The target is an Rrf2 family transcriptional regulator from an unclassified member of the Elusimicrobiota; the sequence shown may be one domain of it.

Target sequence: MFSLTTKSKYGVDAVLDLARHYGKGLVQIKGIADRHGIPAQYLVQIMNRLTRAGLVRAFRGKQGGFSLAHDPRETSFLAVLEALEGPMELAMGRSEEDAVKDMFDRVEAAARKVLDIPLSEVLARQDQRAGALAFQI

Starting binder, a 90-residue minibinder: GRYSWRSLRELKESLLRAMTEYFMNPGDPEAYRPAEETPEAARRYLREHVARPESREELPDLLEFVEDAAAYLSEEYEEMARLVEEALAA

Predicted starting complex, target first:
Amino acid sequence: MFSLTTKSKYGVDAVLDLARHYGKGLVQIKGIADRHGIPAQYLVQIMNRLTRAGLVRAFRGKQGGFSLAHDPRETSFLAVLEALEGPMELAMGRSEEDAVKDMFDRVEAAARKVLDIPLSEVLARQDQRAGALAFQI
Amino acid sequence: GRYSWRSLRELKESLLRAMTEYFMNPGDPEAYRPAEETPEAARRYLREHVARPESREELPDLLEFVEDAAAYLSEEYEEMARLVEEALAA
């Protein structure tokens, strides 16, 4: 119930890869697939979905590839997740008068608060965690 | 029979393979476009099968793949998008 699909796990890896390369030229599908061990057909579907959502730009031709549509400092991680999984709707099908709906609405709001951060912050946290693990005894 | 596809799911999968080859080989777009089936053959197959009851569940996904093929592979796929849209509206 509360787990990402395999495609969405690959989608997060792909988006963070694009974010790390932002401003450093276009990124090719083969590069992402090779760096992250992502099957090419999943990656193509993911990138097309992200392009339709306006989160990624596709460039055709020999010098083509992909980039984030916007700066990672301005791109929400939650928006990426919702493009991959669809909108979070834990209380779908319950009436406004249902007390159980209120509980699901509160869980959803809490999740959105945690996840609605810029991709740049996600990258910073990854770098900070990698640094912390390197200094563990 | 007379097509390499036996269902709209197989057509959708062939479009995905073509797009995968296109994006995995970022050279001349003409050189990396699929050679397995022509857009004309795909359009003809779709026209014959799009209204069949057994195809209905595939139509929302198929529309997405056909629109992607039109955007990335060839404008010749645009009519296929219209055929799927008409079938979804029916």
């Amino acid at each position: 119930m509360f787990s990402l699909t395999t495609k969405s796990k690959y989608g997060v890896d792909a988006v963070l890869d694009l974010a790390r390369h932002y401003g450093k030229g276009l990124v090719q599908i083969k590069g992402i697939a090779d760096r992250h061990g992502i099957p090419a057909q999943y990656l193509v579907q993911i990138m097309n979905r992200l392009t339709r959502a306006g989160l990624v730009r596709a460039f055709r031709g020999k010098q083509g590839g992909f980039s984030l549509a916007h700066d990672p400092r301005e791109t929400s991680f939650l928006a990426v997740l919702e493009a991959l999984e669809g909108p979070m709707e834990l209380a779908m099908g319950r009436s406004e008068e249902d007390a159980v709906k209120d509980m699901f609405d509160r869980v959803e709001a809490a999740a959105r608060k945690v996840l609605d951060i810029p991709l740049s912050e996600v990258l910073a946290r990854q770098d900070q965690r990698a640094g912390a693990l390197a200094f563990q005894i | 029979g007379r097509y390499s596809w036996r269902s709209l799911r197989e057509l959708k999968e062939s479009l995905l393979r073509a797009m995968t080859e296109y994006f995995m080989n970022p050279g001349d777009p003409e050189a990396y476009r699929p050679a397995e089936e022509t857009p004309e053959a795909a359009r003809r197959y779709l026209r014959e099968h799009v209204a069949r009851p057994e195809s209905r569940e595939e139509l929302p996904d198929l529309l997405e793949f056909v629109e992607d093929a039109a955007a990335y592979l060839s404008e010749e796929y645009e009519e296929m998008a219209r055929l799927v849209e008409e079938a979804l509206a029916a």

Every structure and every effect on binding described here is computed, taken from a structure prediction model's scoring of the interface, and none has been measured.

Design 1: position 24

The first design has arginine in place of Met24, on the binder's first helix. The mutation is predicted to be damaging, so the starting binder remains the parent sequence. In the parent, Met24 lies against the target's Ile29, Lys30 and Ala40. With arginine the model no longer places the binder reliably, so no new contacts can be read. A likely reason is charge: arginine brings a positive group towards Lys30, which is also positive.

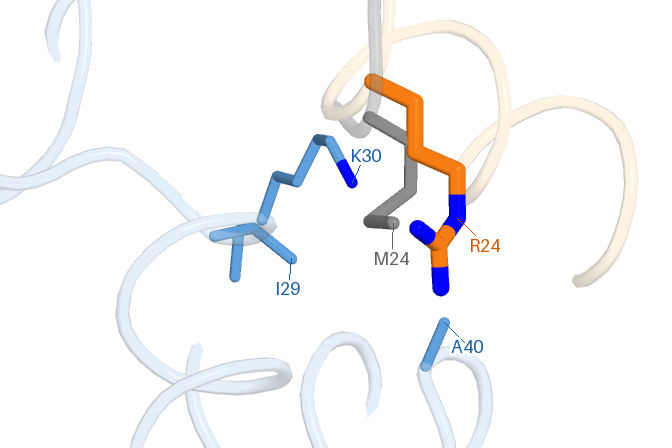
Arginine in place of Met24 (orange), laid onto the earlier design's pose with the old side chain in gray, near the target's Ile29, Lys30 and Ala40 in blue. The close-ups each come from a single predicted structure, whose polar contacts are dashed; only those that persist from model to model count as bonds in the text.

Design 2: positions 19, 51 and 72

Three mutations come together: glutamine in place of Met19 on helix 1, glycine in place of Ala51 in a loop, and valine in place of Tyr72 on helix 3. The design is expected to be a far stronger binder and becomes the parent sequence. Met19 only grazes the target's Val44 and Asn48, whereas Gln19 rests on Val44 and hydrogen-bonds to Asn48. Tyr72 packs on Ala58, and its backbone hydrogen-bonds to Arg60; Val72 gives up that bond but covers Asn48, Thr51 and Ala58. Position 51 has no steady contact either way. A polar side chain facing Asn48 and a compact one over Ala58 plausibly help, but the gain belongs to the trio.

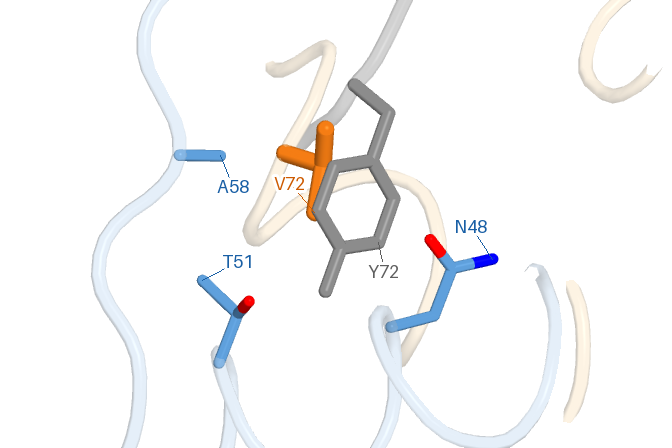
Valine in place of Tyr72, with the old binder laid onto the new pose, near the target's Asn48, Thr51 and Ala58.

Design 3: positions 16, 20 and 23

This design puts tyrosine in place of Leu16, methionine in place of Thr20 and tryptophan in place of Phe23, all on helix 1. Together they are predicted to be strongly damaging, and the parent sequence stands. There, Leu16 packs on the target's Gln41, Val44 and Gln45, Thr20 on Ala40, Gln41 and Val44, and Phe23 on Ile29 and Phe66. The new design has no dependable placement. All three replacements are larger, so crowding is a reasonable suspicion, though the culprit cannot be singled out.

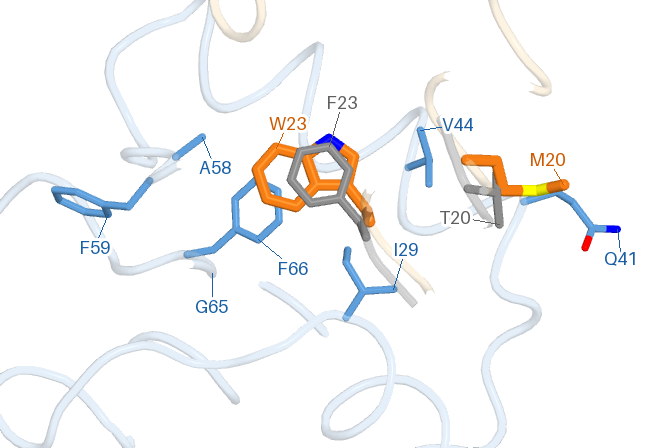
Tryptophan in place of Phe23 and methionine in place of Thr20, near target residues including Ile29, Gln41, Val44 and Phe66.

Design 4: positions 20, 68 and 71

Here histidine replaces Thr20 on helix 1, while tyrosine replaces Asp68 and threonine replaces Ala71 on helix 3. The set is expected to be a far weaker binder and is not carried forward. In the parent sequence, Asp68 forms salt bridges with the target's Arg49 and Arg52 and also touches Asn48; Ala71 packs on Thr51 and Arg52. The model finds no trustworthy pose for the variant. Tyrosine cannot replace aspartate's negative charge, which may be part of the trouble, but the three changes are not separated.

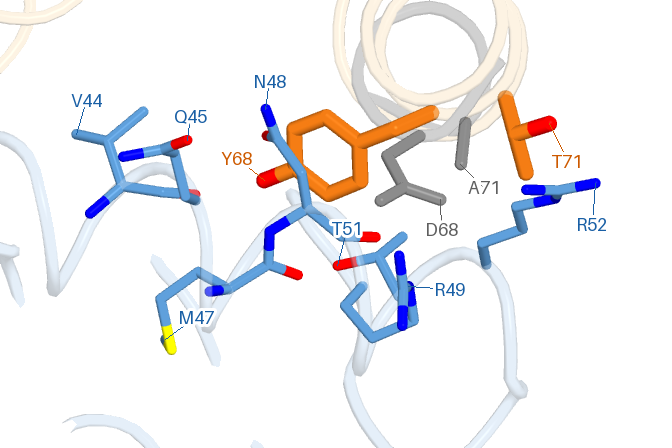
Tyrosine in place of Asp68 and threonine in place of Ala71, laid onto the earlier design's pose, near the target's Asn48, Arg49, Thr51 and Arg52.

Design 5: positions 26, 71 and 76

Methionine takes the place of Pro26 in a loop, threonine that of Ala71 on helix 3, and leucine that of Glu76 on helix 4. The combination is predicted to be damaging, and the parent sequence is kept. Met26 reaches the target's Gly64, where Pro26 makes only slight contacts with Gln28, Gly61 and Lys62. Thr71 keeps Arg52 but loses Thr51. Leu76 makes no steady contact, whereas Glu76 forms a salt bridge with Arg60. Losing that charge pair is one plausible cost, and extra contacts elsewhere, from Phe23 and Tyr32, do not make up the difference.

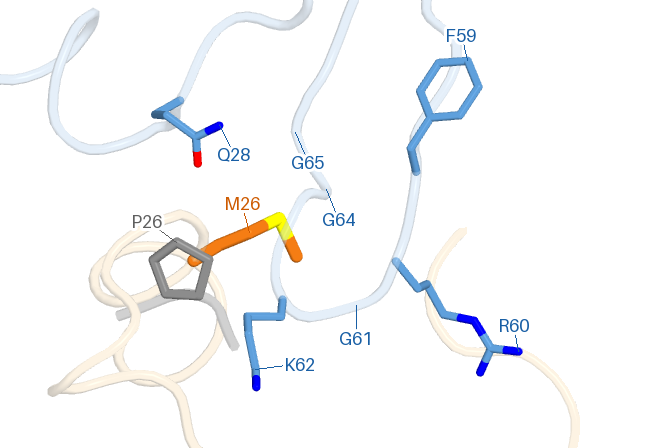
Methionine in place of Pro26, near target residues including Gln28, Gly61, Lys62 and Gly64.

Design 6: positions 16, 27 and 68

The mutations are histidine in place of Leu16 on helix 1, phenylalanine in place of Gly27 in the loop after it, and tyrosine in place of Asp68 on helix 3. They are predicted to be strongly damaging as a group, leaving the parent sequence unchanged. Gly27 has only a marginal contact with the target's Lys62, but Leu16 and Asp68 are both well engaged. No reliable pose remains to show what replaces their contacts. As in the earlier design with Tyr68, the negative charge facing Arg49 and Arg52 is gone, a possible but unisolated cause.

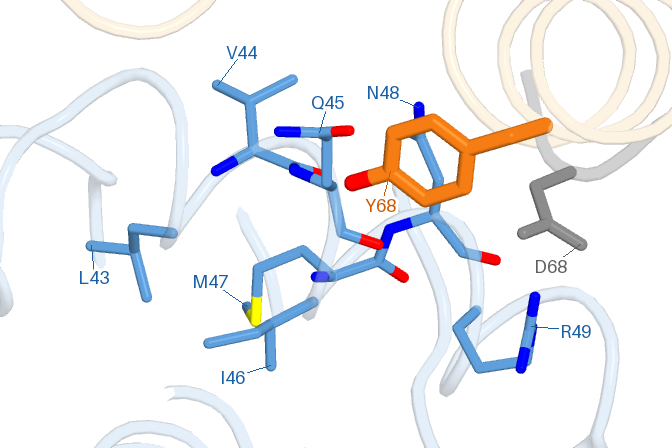
Tyrosine in place of Asp68, laid onto the earlier design's pose, near target residues including Val44, Gln45, Asn48 and Arg49.

Design 7: positions 16, 19 and 67

Phenylalanine stands in place of Leu16 and lysine in place of Gln19, both on helix 1, with aspartate in place of Glu67 on helix 3. This is expected to be a far weaker binder than the parent sequence, which stays. The parent's Gln19 packs on the target's Val44 and hydrogen-bonds to Asn48, while Glu67 packs on Arg52 and pairs with its charge. The variant's pose is too uncertain to read. Aspartate keeps the charge of glutamate but is shorter; whether that, the bulk at 16 or the charge at 19 matters most remains open.

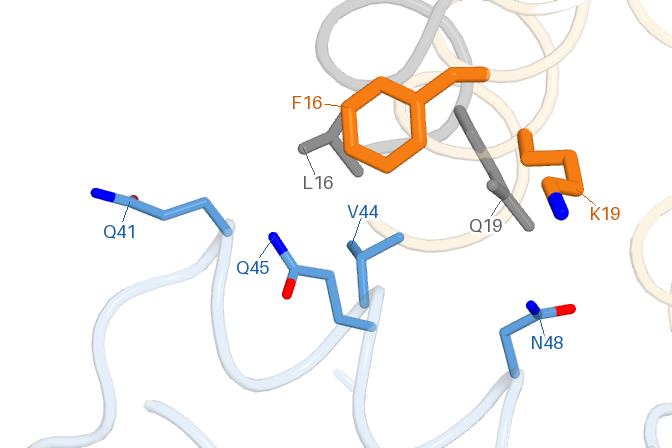
Phenylalanine in place of Leu16 and lysine in place of Gln19, near the target's Gln41, Val44, Gln45 and Asn48.

Design 8: positions 16, 20 and 73

Histidine replaces Leu16 and glutamate replaces Thr20 on helix 1, and phenylalanine replaces Leu73 in a loop. The trio is predicted to be tolerated, with no real change in binding, and the parent sequence is retained. His16 loses the target's Val44 but keeps Gln41 and Gln45, and its side chain hydrogen-bonds to the backbone of Gln41. Glu20 keeps only Gln41. Phe73 merely brushes Asn48 and Arg60, and Glu76 loses its salt bridge with Arg60. The new polar bond may offset some of these losses.

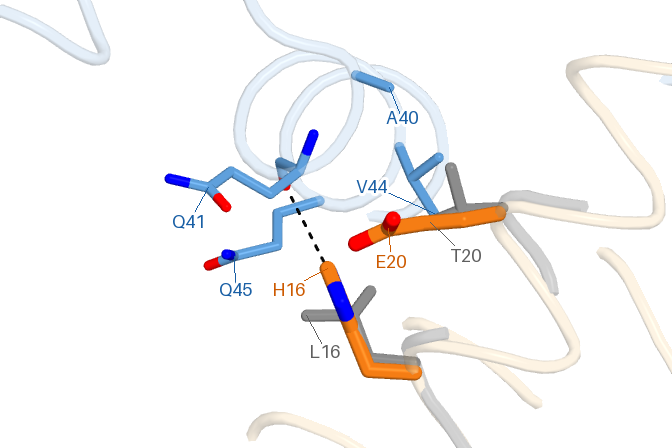
Histidine in place of Leu16 and glutamate in place of Thr20, near the target's Ala40, Gln41, Val44 and Gln45.

Design 9: position 20

A single mutation places tryptophan where Thr20 sits on helix 1. It is predicted to be damaging, so threonine stays in the parent sequence. Trp20 still packs on the target's Ala40 and Val44 and adds Ile29, but loses Gln41. Elsewhere, Met24 comes away from Ala40 and Glu76 no longer pairs with Arg60. The large ring probably fits at its neighbors' expense.

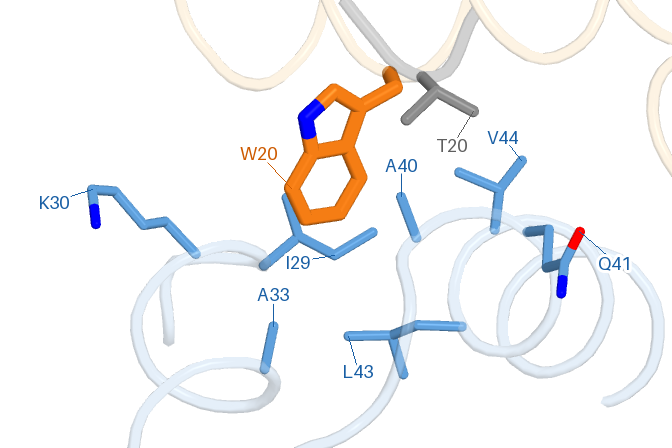
Tryptophan in place of Thr20, near target residues including Ile29, Ala40, Gln41 and Val44.

Design 10: position 67

Tryptophan replaces Glu67 on helix 3, with nothing else altered. The design is expected to be a stronger binder, and Trp67 enters the parent sequence. Both side chains pack on the target's Arg52, but tryptophan gives up glutamate's salt bridge, and the Glu76 pairing with Arg60 disappears too. A broad aromatic surface can sit favorably against arginine, which may compensate; the contact list alone would not predict a gain.

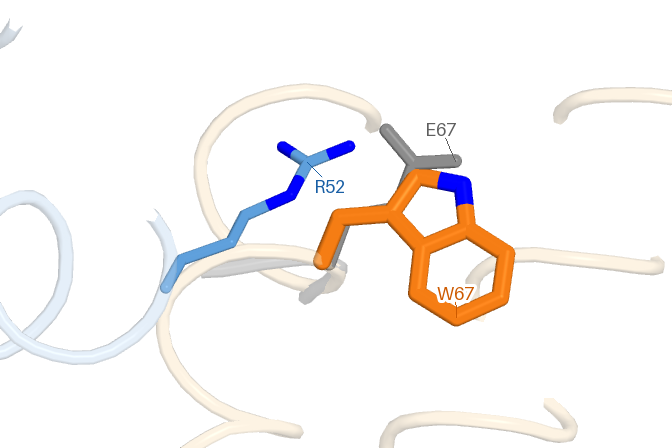
Tryptophan in place of Glu67, near the target's Arg52.

Design 11: position 64

Aspartate takes the place of Glu64 on helix 3. The mutation is predicted to be tolerated, with binding about the same, and the parent sequence keeps its glutamate. Glu64 makes only a light contact with the target's Arg52; Asp64 lightly touches Arg49 and Arg52. The negative charge is preserved, which fits the small effect.

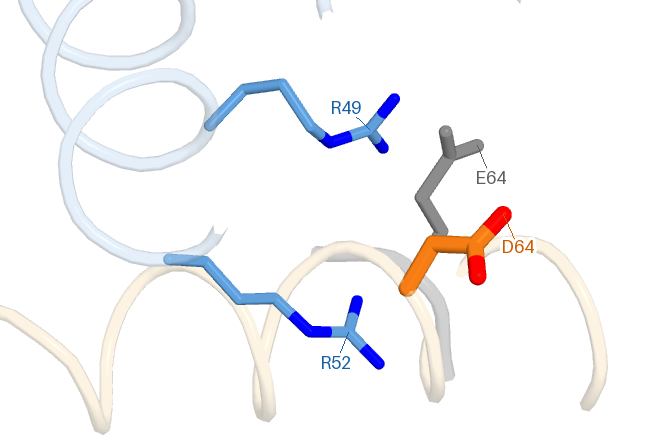
Aspartate in place of Glu64, near the target's Arg49 and Arg52.

Design 12: positions 12, 23 and 69

Asparagine replaces Lys12 and leucine replaces Phe23 on helix 1, while leucine also replaces Ala69 on helix 3. Together they are predicted to be strongly damaging, and the parent sequence does not change. Lys12 and Ala69 have only faint contacts, with the target's Gln45 and Asn48 respectively; Phe23 packs on Ile29 and Phe66. The variant has no dependable pose, and these modest contacts do not explain so large a loss.

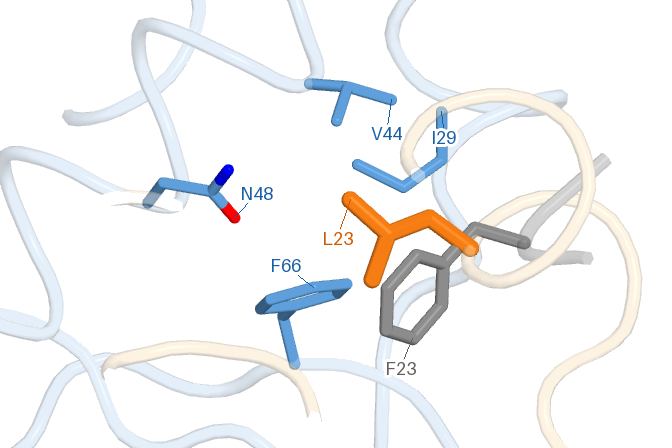
Leucine in place of Phe23, laid onto the earlier design's pose, near the target's Ile29, Val44, Asn48 and Phe66.

Design 13: position 53

Alanine replaces Pro53 on helix 3. Binding is predicted to be essentially unchanged, and proline stays in the parent sequence. Neither residue makes a steady contact with the target, which agrees with a neutral result.

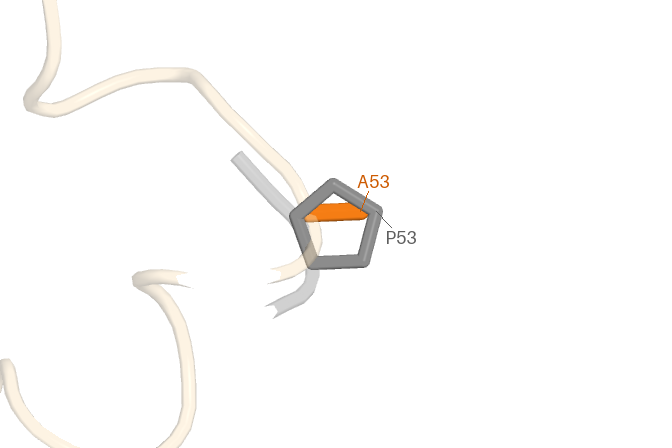
Alanine in place of Pro53, with no target residue close enough to be drawn.

Design 14: position 23

Alanine replaces Phe23 on helix 1. The mutation is predicted to be tolerated, neither helping nor hurting noticeably, and the parent sequence retains phenylalanine. Ala23 keeps the contact with the target's Ile29 but loses Phe66. The large ring therefore seems to contribute little overall, despite touching two hydrophobic residues.

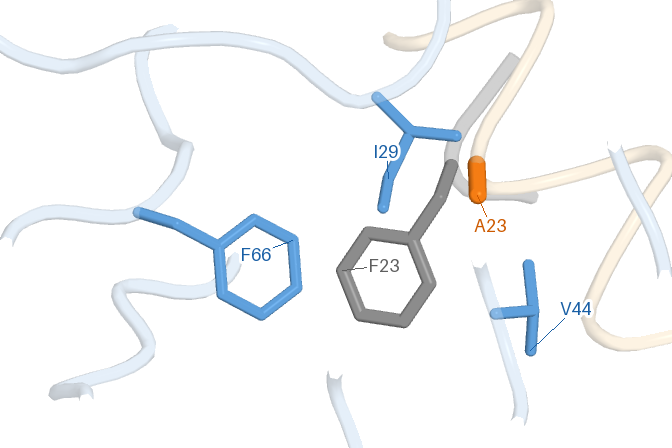
Alanine in place of Phe23, near the target's Ile29, Val44 and Phe66.

Design 15: positions 23, 50 and 67

Alanine replaces both Phe23 on helix 1 and Val50 in a loop, and glutamate returns in place of Trp67 on helix 3. The combination is predicted to be advantageous and becomes the parent sequence. Ala23 again touches only the target's Ile29, and position 50 has no steady contact before or after. Glu67 regains its salt bridge with Arg52, and Glu76 again pairs with Arg60. The restored charge pairs may help, but Trp67 did better than Glu67 in the earlier background, so the gain belongs to the combination.

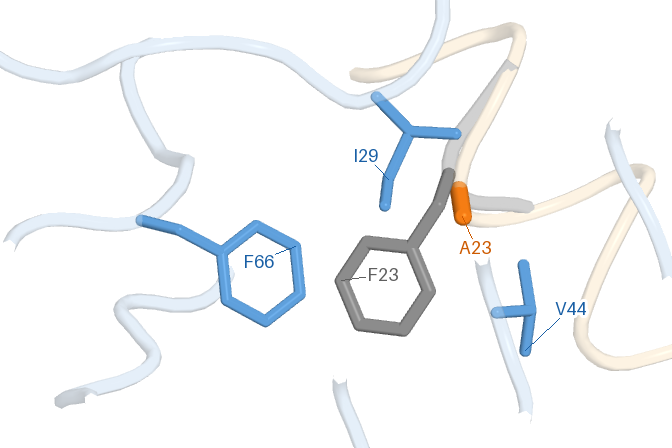
Alanine in place of Phe23, near the target's Ile29, Val44 and Phe66.

Design 16: positions 12, 68 and 71

Alanine replaces Lys12 on helix 1, and on helix 3 arginine replaces Asp68 and proline replaces Ala71. The design is expected to be a far weaker binder, so the parent sequence holds. No reliable pose survives. Arg68 would put a positive charge where Asp68 pairs with the target's Arg49 and Arg52, and repulsion is a likely contributor. Proline also tends to disrupt helices, so the blame cannot be assigned to one change.

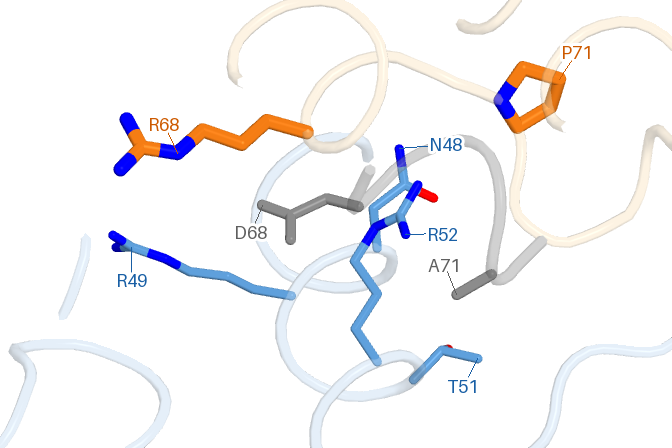
Arginine in place of Asp68 and proline in place of Ala71, near the target's Asn48, Arg49, Thr51 and Arg52.

Design 17: positions 22, 68 and 69

Histidine replaces Tyr22 on helix 1, and asparagine replaces Asp68 and leucine replaces Ala69 on helix 3. The set is predicted to be strongly damaging, and the parent sequence is kept. Asn68 still packs on the target's Asn48, Arg49 and Arg52 and hydrogen-bonds to Arg52, but both of aspartate's salt bridges are gone. Glu76 also loses its pairing with Arg60. Tyr22 and Ala69 make only faint contacts to begin with. Lost charge pairing is a plausible factor, though the surviving contacts leave the size of the drop partly unexplained.

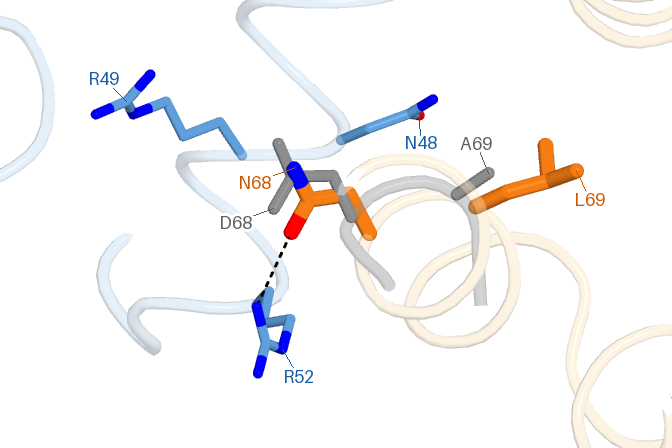
Asparagine in place of Asp68 and leucine in place of Ala69, near the target's Asn48, Arg49 and Arg52.

What this target wants from a binder

The best design overall is the parent sequence left after the last comparison. It differs from the starting binder by Gln19, Ala23, Ala50, Gly51 and Val72, and is expected to be a far stronger binder.

Final binder: GRYSWRSLRELKESLLRAQTEYAMNPGDPEAYRPAEETPEAARRYLREHAGRPESREELPDLLEFVEDAAAVLSEEYEEMARLVEEALAA

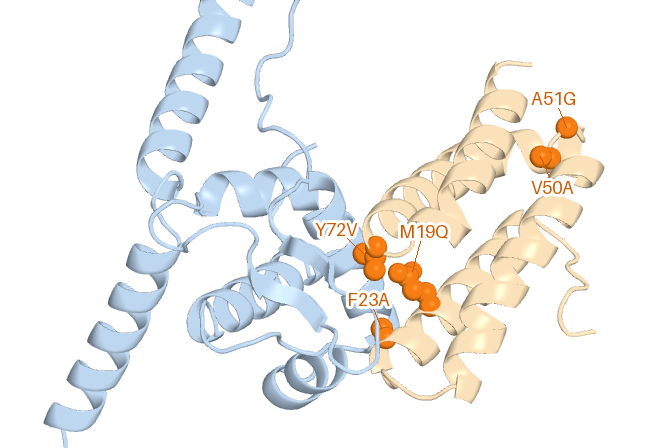
The whole final complex, with the target in pale blue, the binder in pale orange and the side chains that differ from the start as orange spheres.

The predictions favor two binder helices doing different jobs. On helix 1, Leu16, Thr20 and Met24 cover a mostly uncharged strip around the target's Ile29, Ala40, Gln41 and Val44. Modest side chains suit it: tryptophan at 20 is damaging on its own, as is arginine at 24. Larger aromatics at 16 appear only in failing groups, while histidine there has mixed results. Position 23 can shrink to alanine at no clear cost. Gln19, which bonds to Asn48, arrives within a successful group.

On helix 3, the target's Arg49 and Arg52 call for negative charge. Asp68 is the position to protect: tyrosine, arginine and asparagine all appear there in strongly damaging groups, though never alone. Position 64 accepts glutamate or aspartate. Position 67 works with glutamate or tryptophan, depending on the background. Small residues, Ala71 and Val72, fill the space beside them, and no design that changes Ala71 improves binding. On helix 4, Glu76 adds a pairing with Arg60, but its loss does not always weaken the prediction.

What to avoid, on this evidence, is positive charge facing the target's lysine and arginines, and bulk forced into the helix 1 contact. Positions without target contact, such as 53, offer little to gain. Where mutations came in groups, these remain leads to test one at a time.